Engineer: The target is a bacterial signal transduction histidine kinase subgroup 3 dimerisation and phosphoacceptor domain-containing protein.

Target sequence: MGAHFNVSLDLPHAGTIASRIVRFVETRSGSEGDGDGELVRIAEEIHDALVGCSMSGENPPEAEARELRERVAALARELVDRIEAVGAAHDRLGQHVRNLFECLELGEEGAEISLRAGEDPSSIQRPV

Starting minibinder: SSEEEIRELREAMRALFIKIQILFIAWQKLKRRLKEAKREERREDRPELREEIRELEKALEELRDEMDELEERFDRVWRRIKRAAAQ

The predicted pose of the binder on its target:
Amino acid sequence: MGAHFNVSLDLPHAGTIASRIVRFVETRSGSEGDGDGELVRIAEEIHDALVGCSMSGENPPEAEARELRERVAALARELVDRIEAVGAAHDRLGQHVRNLFECLELGEEGAEISLRAGEDPSSIQRPV
Amino acid sequence: SSEEEIRELREAMRALFIKIQILFIAWQKLKRRLKEAKREERREDRPELREEIRELEKALEELRDEMDELEERFDRVWRRIKRAAAQ
Repeated sequence: MGAHFNVSLDLPHAGTIASRIVRFVETRSGSEGDGDGELVRIAEEIHDALVGCSMSGENPPEAEARELRERVAALARELVDRIEAVGAAHDRLGQHVRNLFECLELGEEGAEISLRAGEDPSSIQRPV
Repeated sequence: SSEEEIRELREAMRALFIKIQILFIAWQKLKRRLKEAKREERREDRPELREEIRELEKALEELRDEMDELEERFDRVWRRIKRAAAQ
């Protein structure tokens, strides 16, 4: 129960991915059509949720960890919906989204939703 | 031993994680100031604002480069831990 979501390993990894997402969308928001800053806002919420828990160095209770995973997944889905709505799809952004979902033990969903975020299918087949 | 290796890698991963987040917070702060400075420049173009913007952009690029390097190292350490734990 919770064996597939390794909080001590996967939460810090997800946090670093979230910071990459924020930096990516923030750098591009003014020139890529995110006029109201919604991509940045959603990405920052994902990052804050993951980093706030990870900085303690202690594993949260199982119920809290499940709630965190569910909240982050919901925010990530909202992020992808917005990426599509504003035309901000990009191969690297899609790769980050896939990696984030994999950290949440939602790899099957991650494989589908990353394409909506812009991941180039040809890049998925390269292991490096 | 494998147990000792994993412990050392976890310590390295946590140190890298903390460094990355500290730099990220600094990056966010500078990014917000850059946005403010650009708004001020549009209202009243001044040489000192143009210079501040240039310095902020340089600092942001340097922070991005450093975070990229640390994140690559973090990913390598994380992969090693996952591999070692699978034994």

Analyst: All structures and outcomes here come from computational prediction, with nothing measured in a lab.

Engineer: What do the binder changes F17G, F24V and R64H do?

Analyst: They are predicted to diminish binding. On the binder's first helix, Phe17 covers target Pro12, Gly15, Thr16, Val51, Ser54 and Met55, while Phe24 lies against target Ser19, Val22, Arg23 and His47. Glycine and valine surrender most of that, and the binder shifts. On its second helix, His64 gains a hydrogen bond to target Arg23, apparently too little compensation.

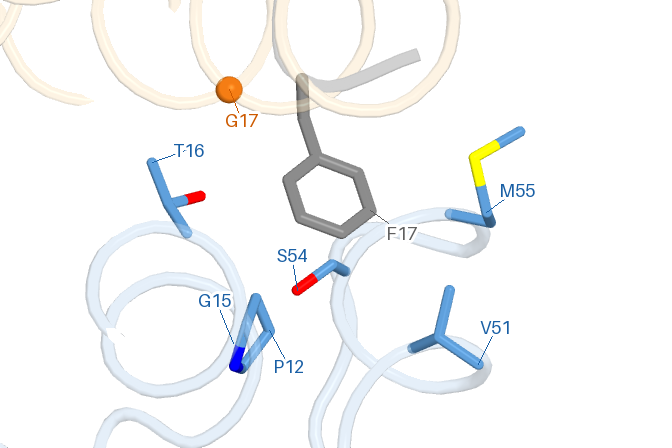
F17G beside target Pro12, Val51 and Met55, with the old side chain gray, the new orange and target residues blue. Only one of the repeated predictions is pictured each time, with dashes for its possible hydrogen bonds; the description keeps to bonds found in a majority of the models.

Engineer: And I20V, Q21R and K82R?

Analyst: Predicted binding is far worse. Arg21 keeps the hydrogen bond to target His47, but Val20 loses a faint contact, and Arg82, late in the second helix, loses lysine's salt bridge to target Asp10. These modest losses don't fully explain the drop.

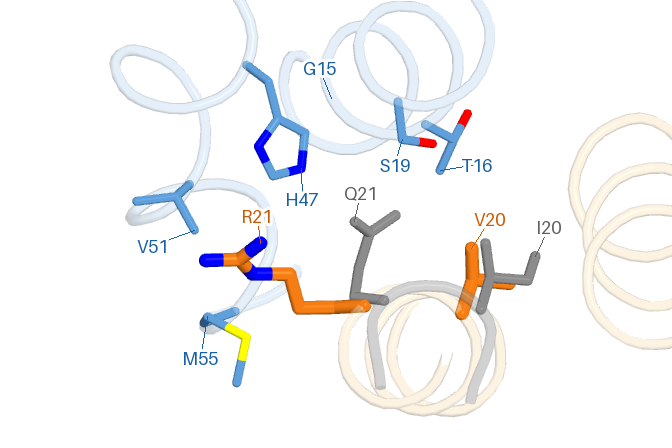
Q21R and I20V near target Ser19, His47 and Val51.

Engineer: What about F17N, D68E and E71A?

Analyst: This variant is predicted to bind worse. Asn17 trades broad aromatic contact for hydrogen bonds, and the binder moves. On the second helix, Glu68 still pairs with target Arg23, but uncharged Ala71 drops Glu71's salt bridges to target Arg20 and Arg23.

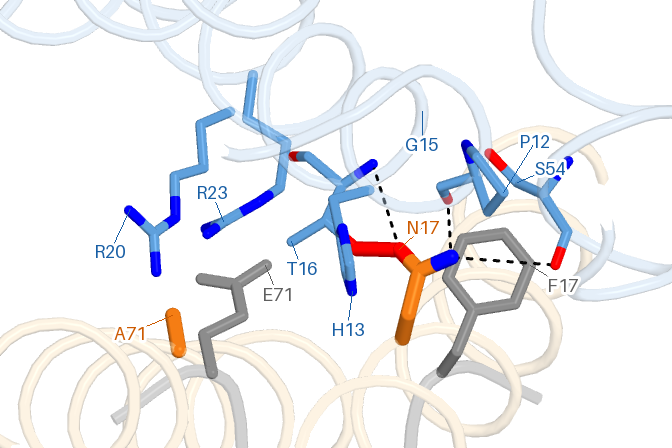
F17N and E71A with target Pro12, Thr16, Arg20 and Ser54.

Engineer: Next, R14S, F24S and D68N?

Analyst: Together they diminish predicted binding. Ser14 loses arginine's hydrogen bond to the target's Met55 backbone, Ser24 is too small to replace the ring, and neutral Asn68 gives up the salt bridge to target Arg23.

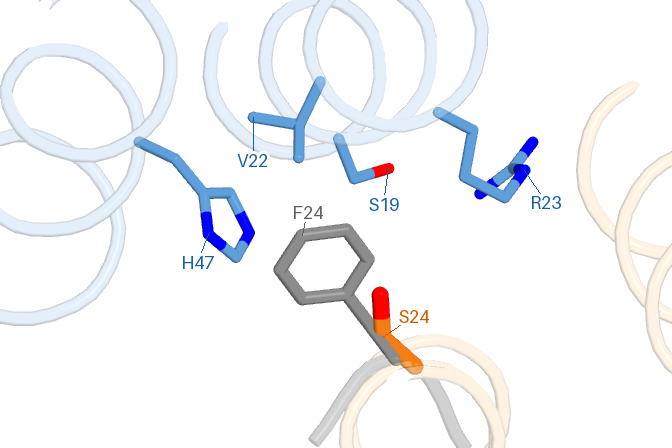
F24S facing target Ser19, Val22, Arg23 and His47.

Engineer: How do D68W, W78H and I81S fare?

Analyst: They are predicted to diminish binding sharply, and the binder cannot be placed reliably. The changes remove an acid facing target Arg23 and shrink two second-helix hydrophobic residues that covered target Leu9. Either could matter.

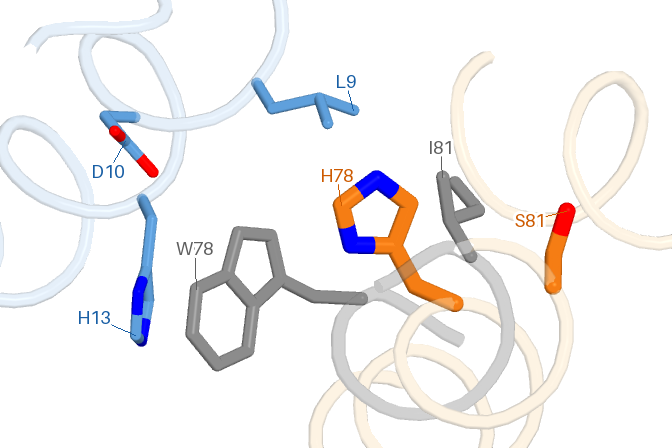
W78H and I81S, overlaid on the earlier pose, near target Leu9 and His13.

Engineer: What happens with R10L, Q21H and K82N?

Analyst: Predicted binding falls. Leu10 cannot make arginine's hydrogen bond to target Ser8, His21 still touches target Val51 but loses the bond to His47, and Asn82 forfeits the salt bridge to target Asp10.

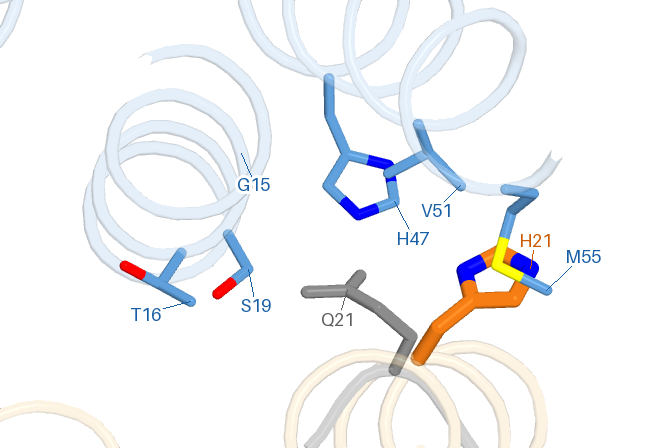
Q21H beside target His47 and Val51.

Engineer: And F24V, E71N and W78Y?

Analyst: The prediction is worse binding. Tyr78 keeps tryptophan's contacts and adds hydrogen bonds to target Asp10 and His13. However, Asn71 loses its salt bridges and Val24 reaches only target Ser19. Shrinking Phe24 is a recurring suspect.

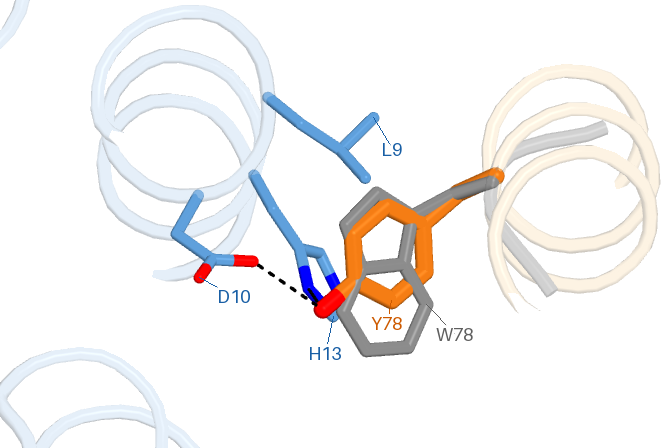
W78Y with target Leu9, Asp10 and His13.

Engineer: How about R14S, F17Y and F24N?

Analyst: This one is predicted to bind far worse. Ser14 lets go of the target and the binder shifts. Tyr17 and Asn24 hydrogen-bond to target Ser54 and Arg23 respectively, but most of the phenylalanine packing disappears. Polar bonds seem a poor substitute for that buried surface.

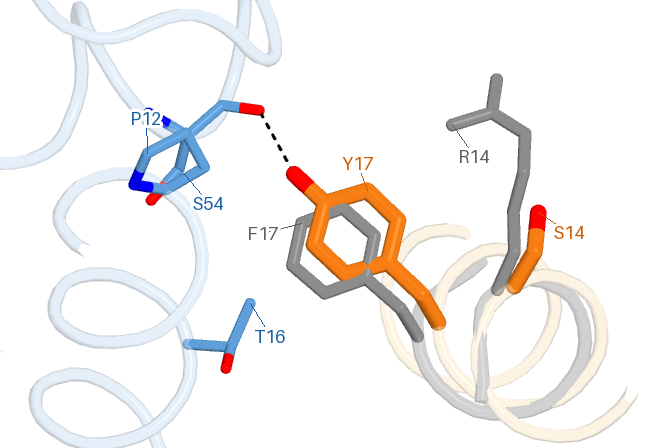
F17Y and R14S near target Thr16 and Ser54, with the old binder overlaid on the new pose.

Engineer: What comes of W27N, K35E and E71R?

Analyst: Predicted binding drops steeply, with no dependable placement. Binder Trp27 had rested on target Arg23 and Glu26. The charge reversals would also set acid against acid at target Glu26 and base against base at Arg20 and Arg23, so repulsion is plausible.

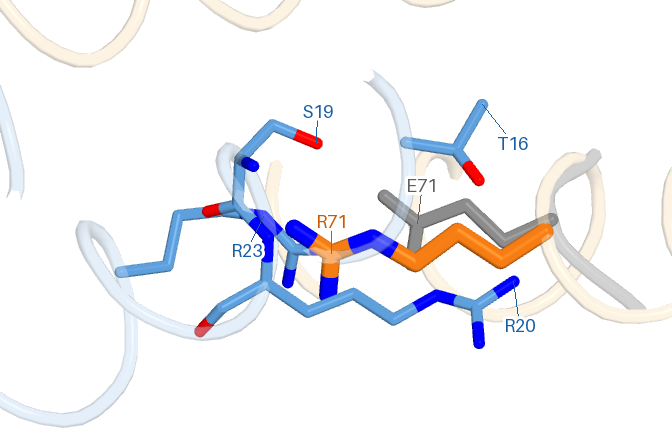
E71R, overlaid on the earlier pose, near target Arg20 and Arg23.

Engineer: And F24L, K31R and E71V?

Analyst: They are predicted to diminish binding greatly. The binder docks differently: Leu24 meets target Gln125 and Pro127, Val71 grazes target Arg126, and Arg31 loses lysine's contact with target Glu26. Removing both ring and acid may undermine the original arrangement.

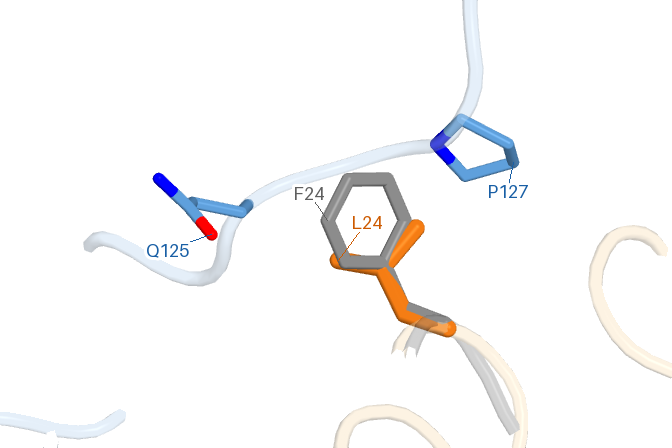
F24L by target Gln125 and Pro127, with the old binder overlaid on the new pose.

Engineer: What about R32Y, E71R and F74L?

Analyst: The variant is predicted to bind worse. It also docks another way, with Tyr32 on target Phe5 and Arg71 near the similarly charged target Arg126. Phe74's second-helix contact with target Pro12, His13 and Thr16 is gone, as are Glu71's salt bridges.

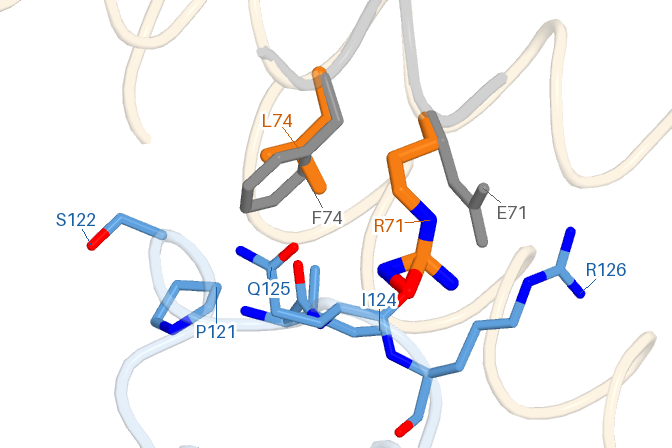
E71R and F74L near target Pro121, Ser122 and Arg126, with the old binder overlaid on the new pose.

Engineer: Next, F24M, E71P and I81K?

Analyst: Far worse predicted binding, and no trustworthy complex. Proline probably disrupts the second helix, while Met24 lacks the ring and Lys81 brings charge where isoleucine touched target Leu9.

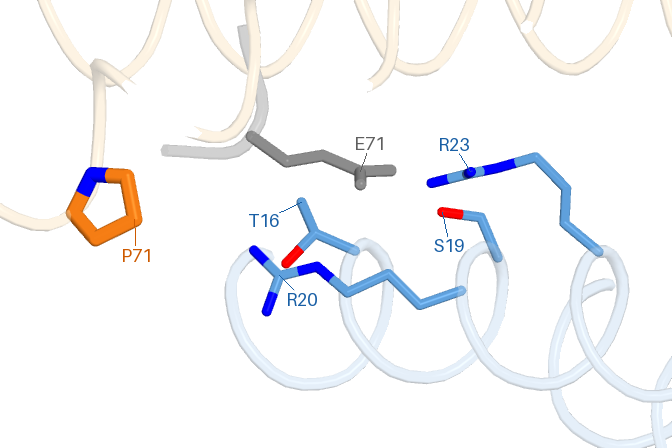
E71P, overlaid on the earlier pose, beside target Arg20 and Arg23.

Engineer: How do R10K, W27F and K31R do?

Analyst: They diminish predicted binding. Lys10 loses the hydrogen bond to target Ser8, and the smaller Phe27 reaches target Arg23 but not Glu26. Arg31 gains a salt bridge to that glutamate as binder Lys35 loses its own, so it may be merely an exchange.

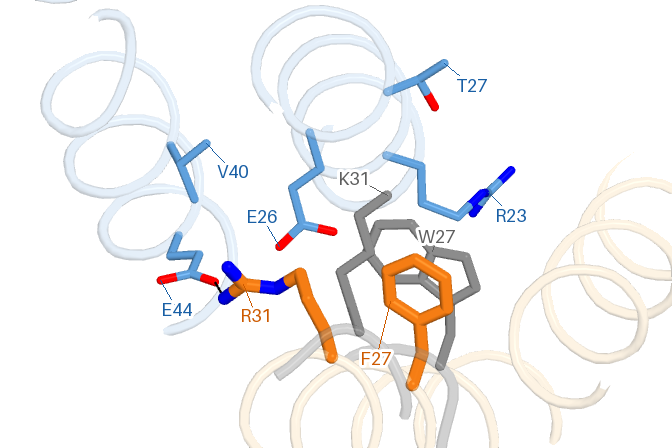
W27F and K31R with target Arg23 and Glu26.

Engineer: And W27Y, K31Y and M67R?

Analyst: These are predicted to bind much worse. Tyr31 stays against target Glu26, but Tyr27 disengages. On the second helix, Arg67 replaces methionine's neutral contact with a positive charge beside target Arg23, which binder Phe24 and Asp68 no longer hold. Repulsion likely contributes.

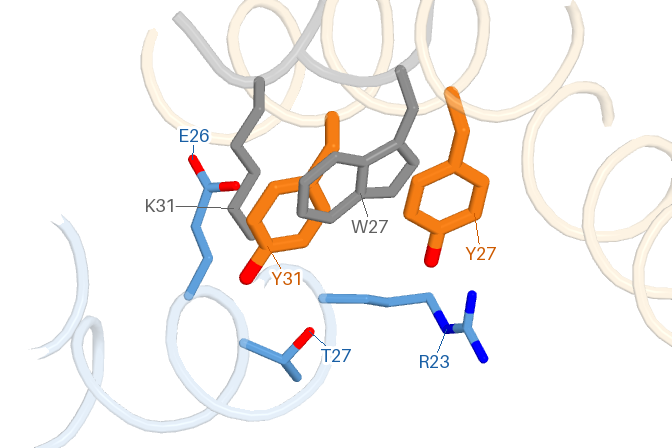
K31Y and W27Y near target Arg23 and Glu26.

Engineer: What do M13V, R64H and E71K give?

Analyst: A large loss of predicted binding, with the binder's position unresolved. Val13 shortens a side chain that touched target Leu9, and His64 replaces a marginal one. Lys71 would face target Arg20 and Arg23, again suggesting a charge conflict.

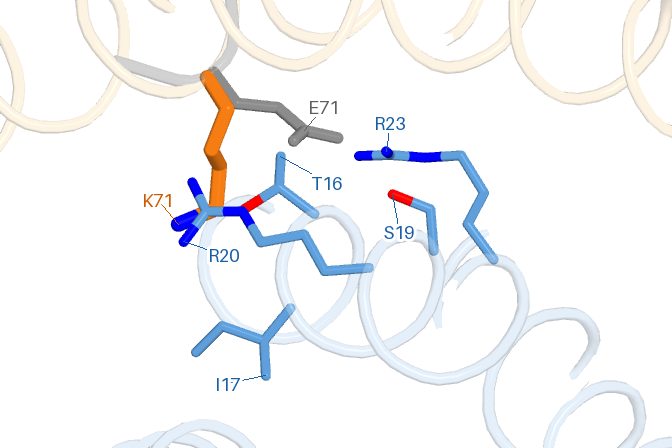
E71K, overlaid on the earlier pose, facing target Arg20 and Arg23.

Engineer: How about Q28R, E71N and W78N?

Analyst: They are predicted to boost binding, and this variant replaces the starting design as the running best. On the first helix, Gln28's hydrogen bond to target Glu44 becomes Arg28's salt bridges with Glu44 and Asp48. Asn71 hydrogen-bonds to target Arg20, while Asn78 only brushes target His13. The new charge pairing may outweigh the lost tryptophan packing and Glu71 salt bridges, though no change is isolated.

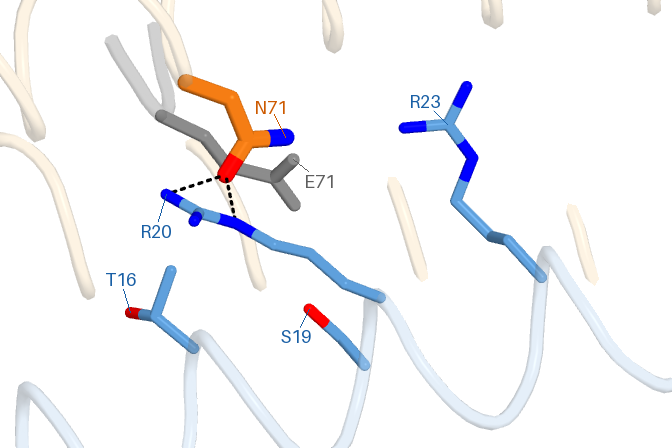
E71N beside target Arg20 and Arg23.

Engineer: On top of that, M13R, I25F and R64D?

Analyst: This variant is predicted to bind better and becomes the running best. Arg13 turns a faint contact into a salt bridge with target Asp10. Phe25 reaches target His47 and Val51, where isoleucine made no lasting contact, although binder Phe17 leaves Val51. Asp64 converts likely repulsion from target Arg23 into a salt bridge. All are plausible contributors.

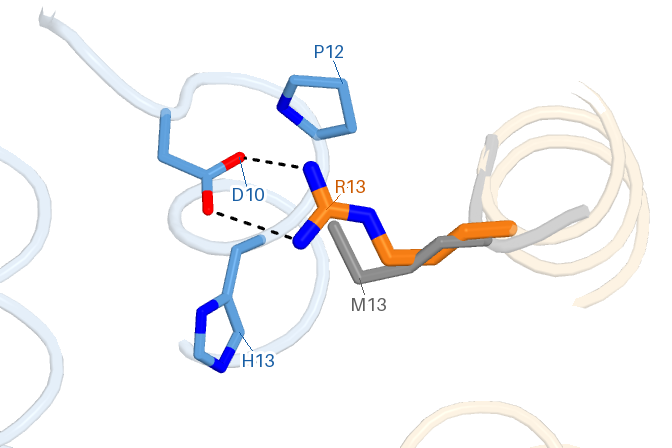
M13R with target Asp10, Pro12 and His13.

Engineer: Which design is best overall?

Analyst: That last one, with a confidently predicted interface, carrying M13R, I25F, Q28R, R64D, E71N and W78N: SSEEEIRELREARRALFIKIQILFFAWRKLKRRLKEAKREERREDRPELREEIRELEKALEELDDEMDELNERFDRVNRRIKRAAAQ

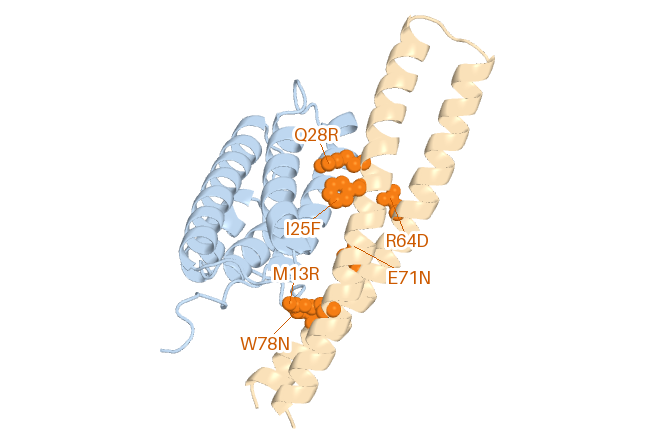
The final complex, with the target pale blue, the binder pale orange and side chains that differ from the start as orange spheres.

Engineer: So what does this target want from a binder?

Analyst: The predictions favor aromatic packing surrounded by matched charges, though the changes came in groups, so individual roles are inferred. On the binder's first helix, they favor Phe17 against target Pro12 and Met55, Phe24 against Val22, Arg23 and His47, Phe25 over Val51, and Trp27 along Arg23 and Glu26. Binder Arg14 and Gln21 supply hydrogen bonds, and second-helix Phe74 covers target His13 and Thr16.

Positive binder residues suit the target's acids: in the final model, Arg13 pairs with Asp10, Arg28 with Asp48, Arg32 with Glu44 and Lys35 with Glu26. Target Arg20 and Arg23 call for acidic or neutral partners, here binder Asp64, Met67, Asp68, Asn71 and Asp75. The predictions argue against positive charge facing those arginines, proline within the second helix, and replacing the rings at binder positions 17, 24 and 27.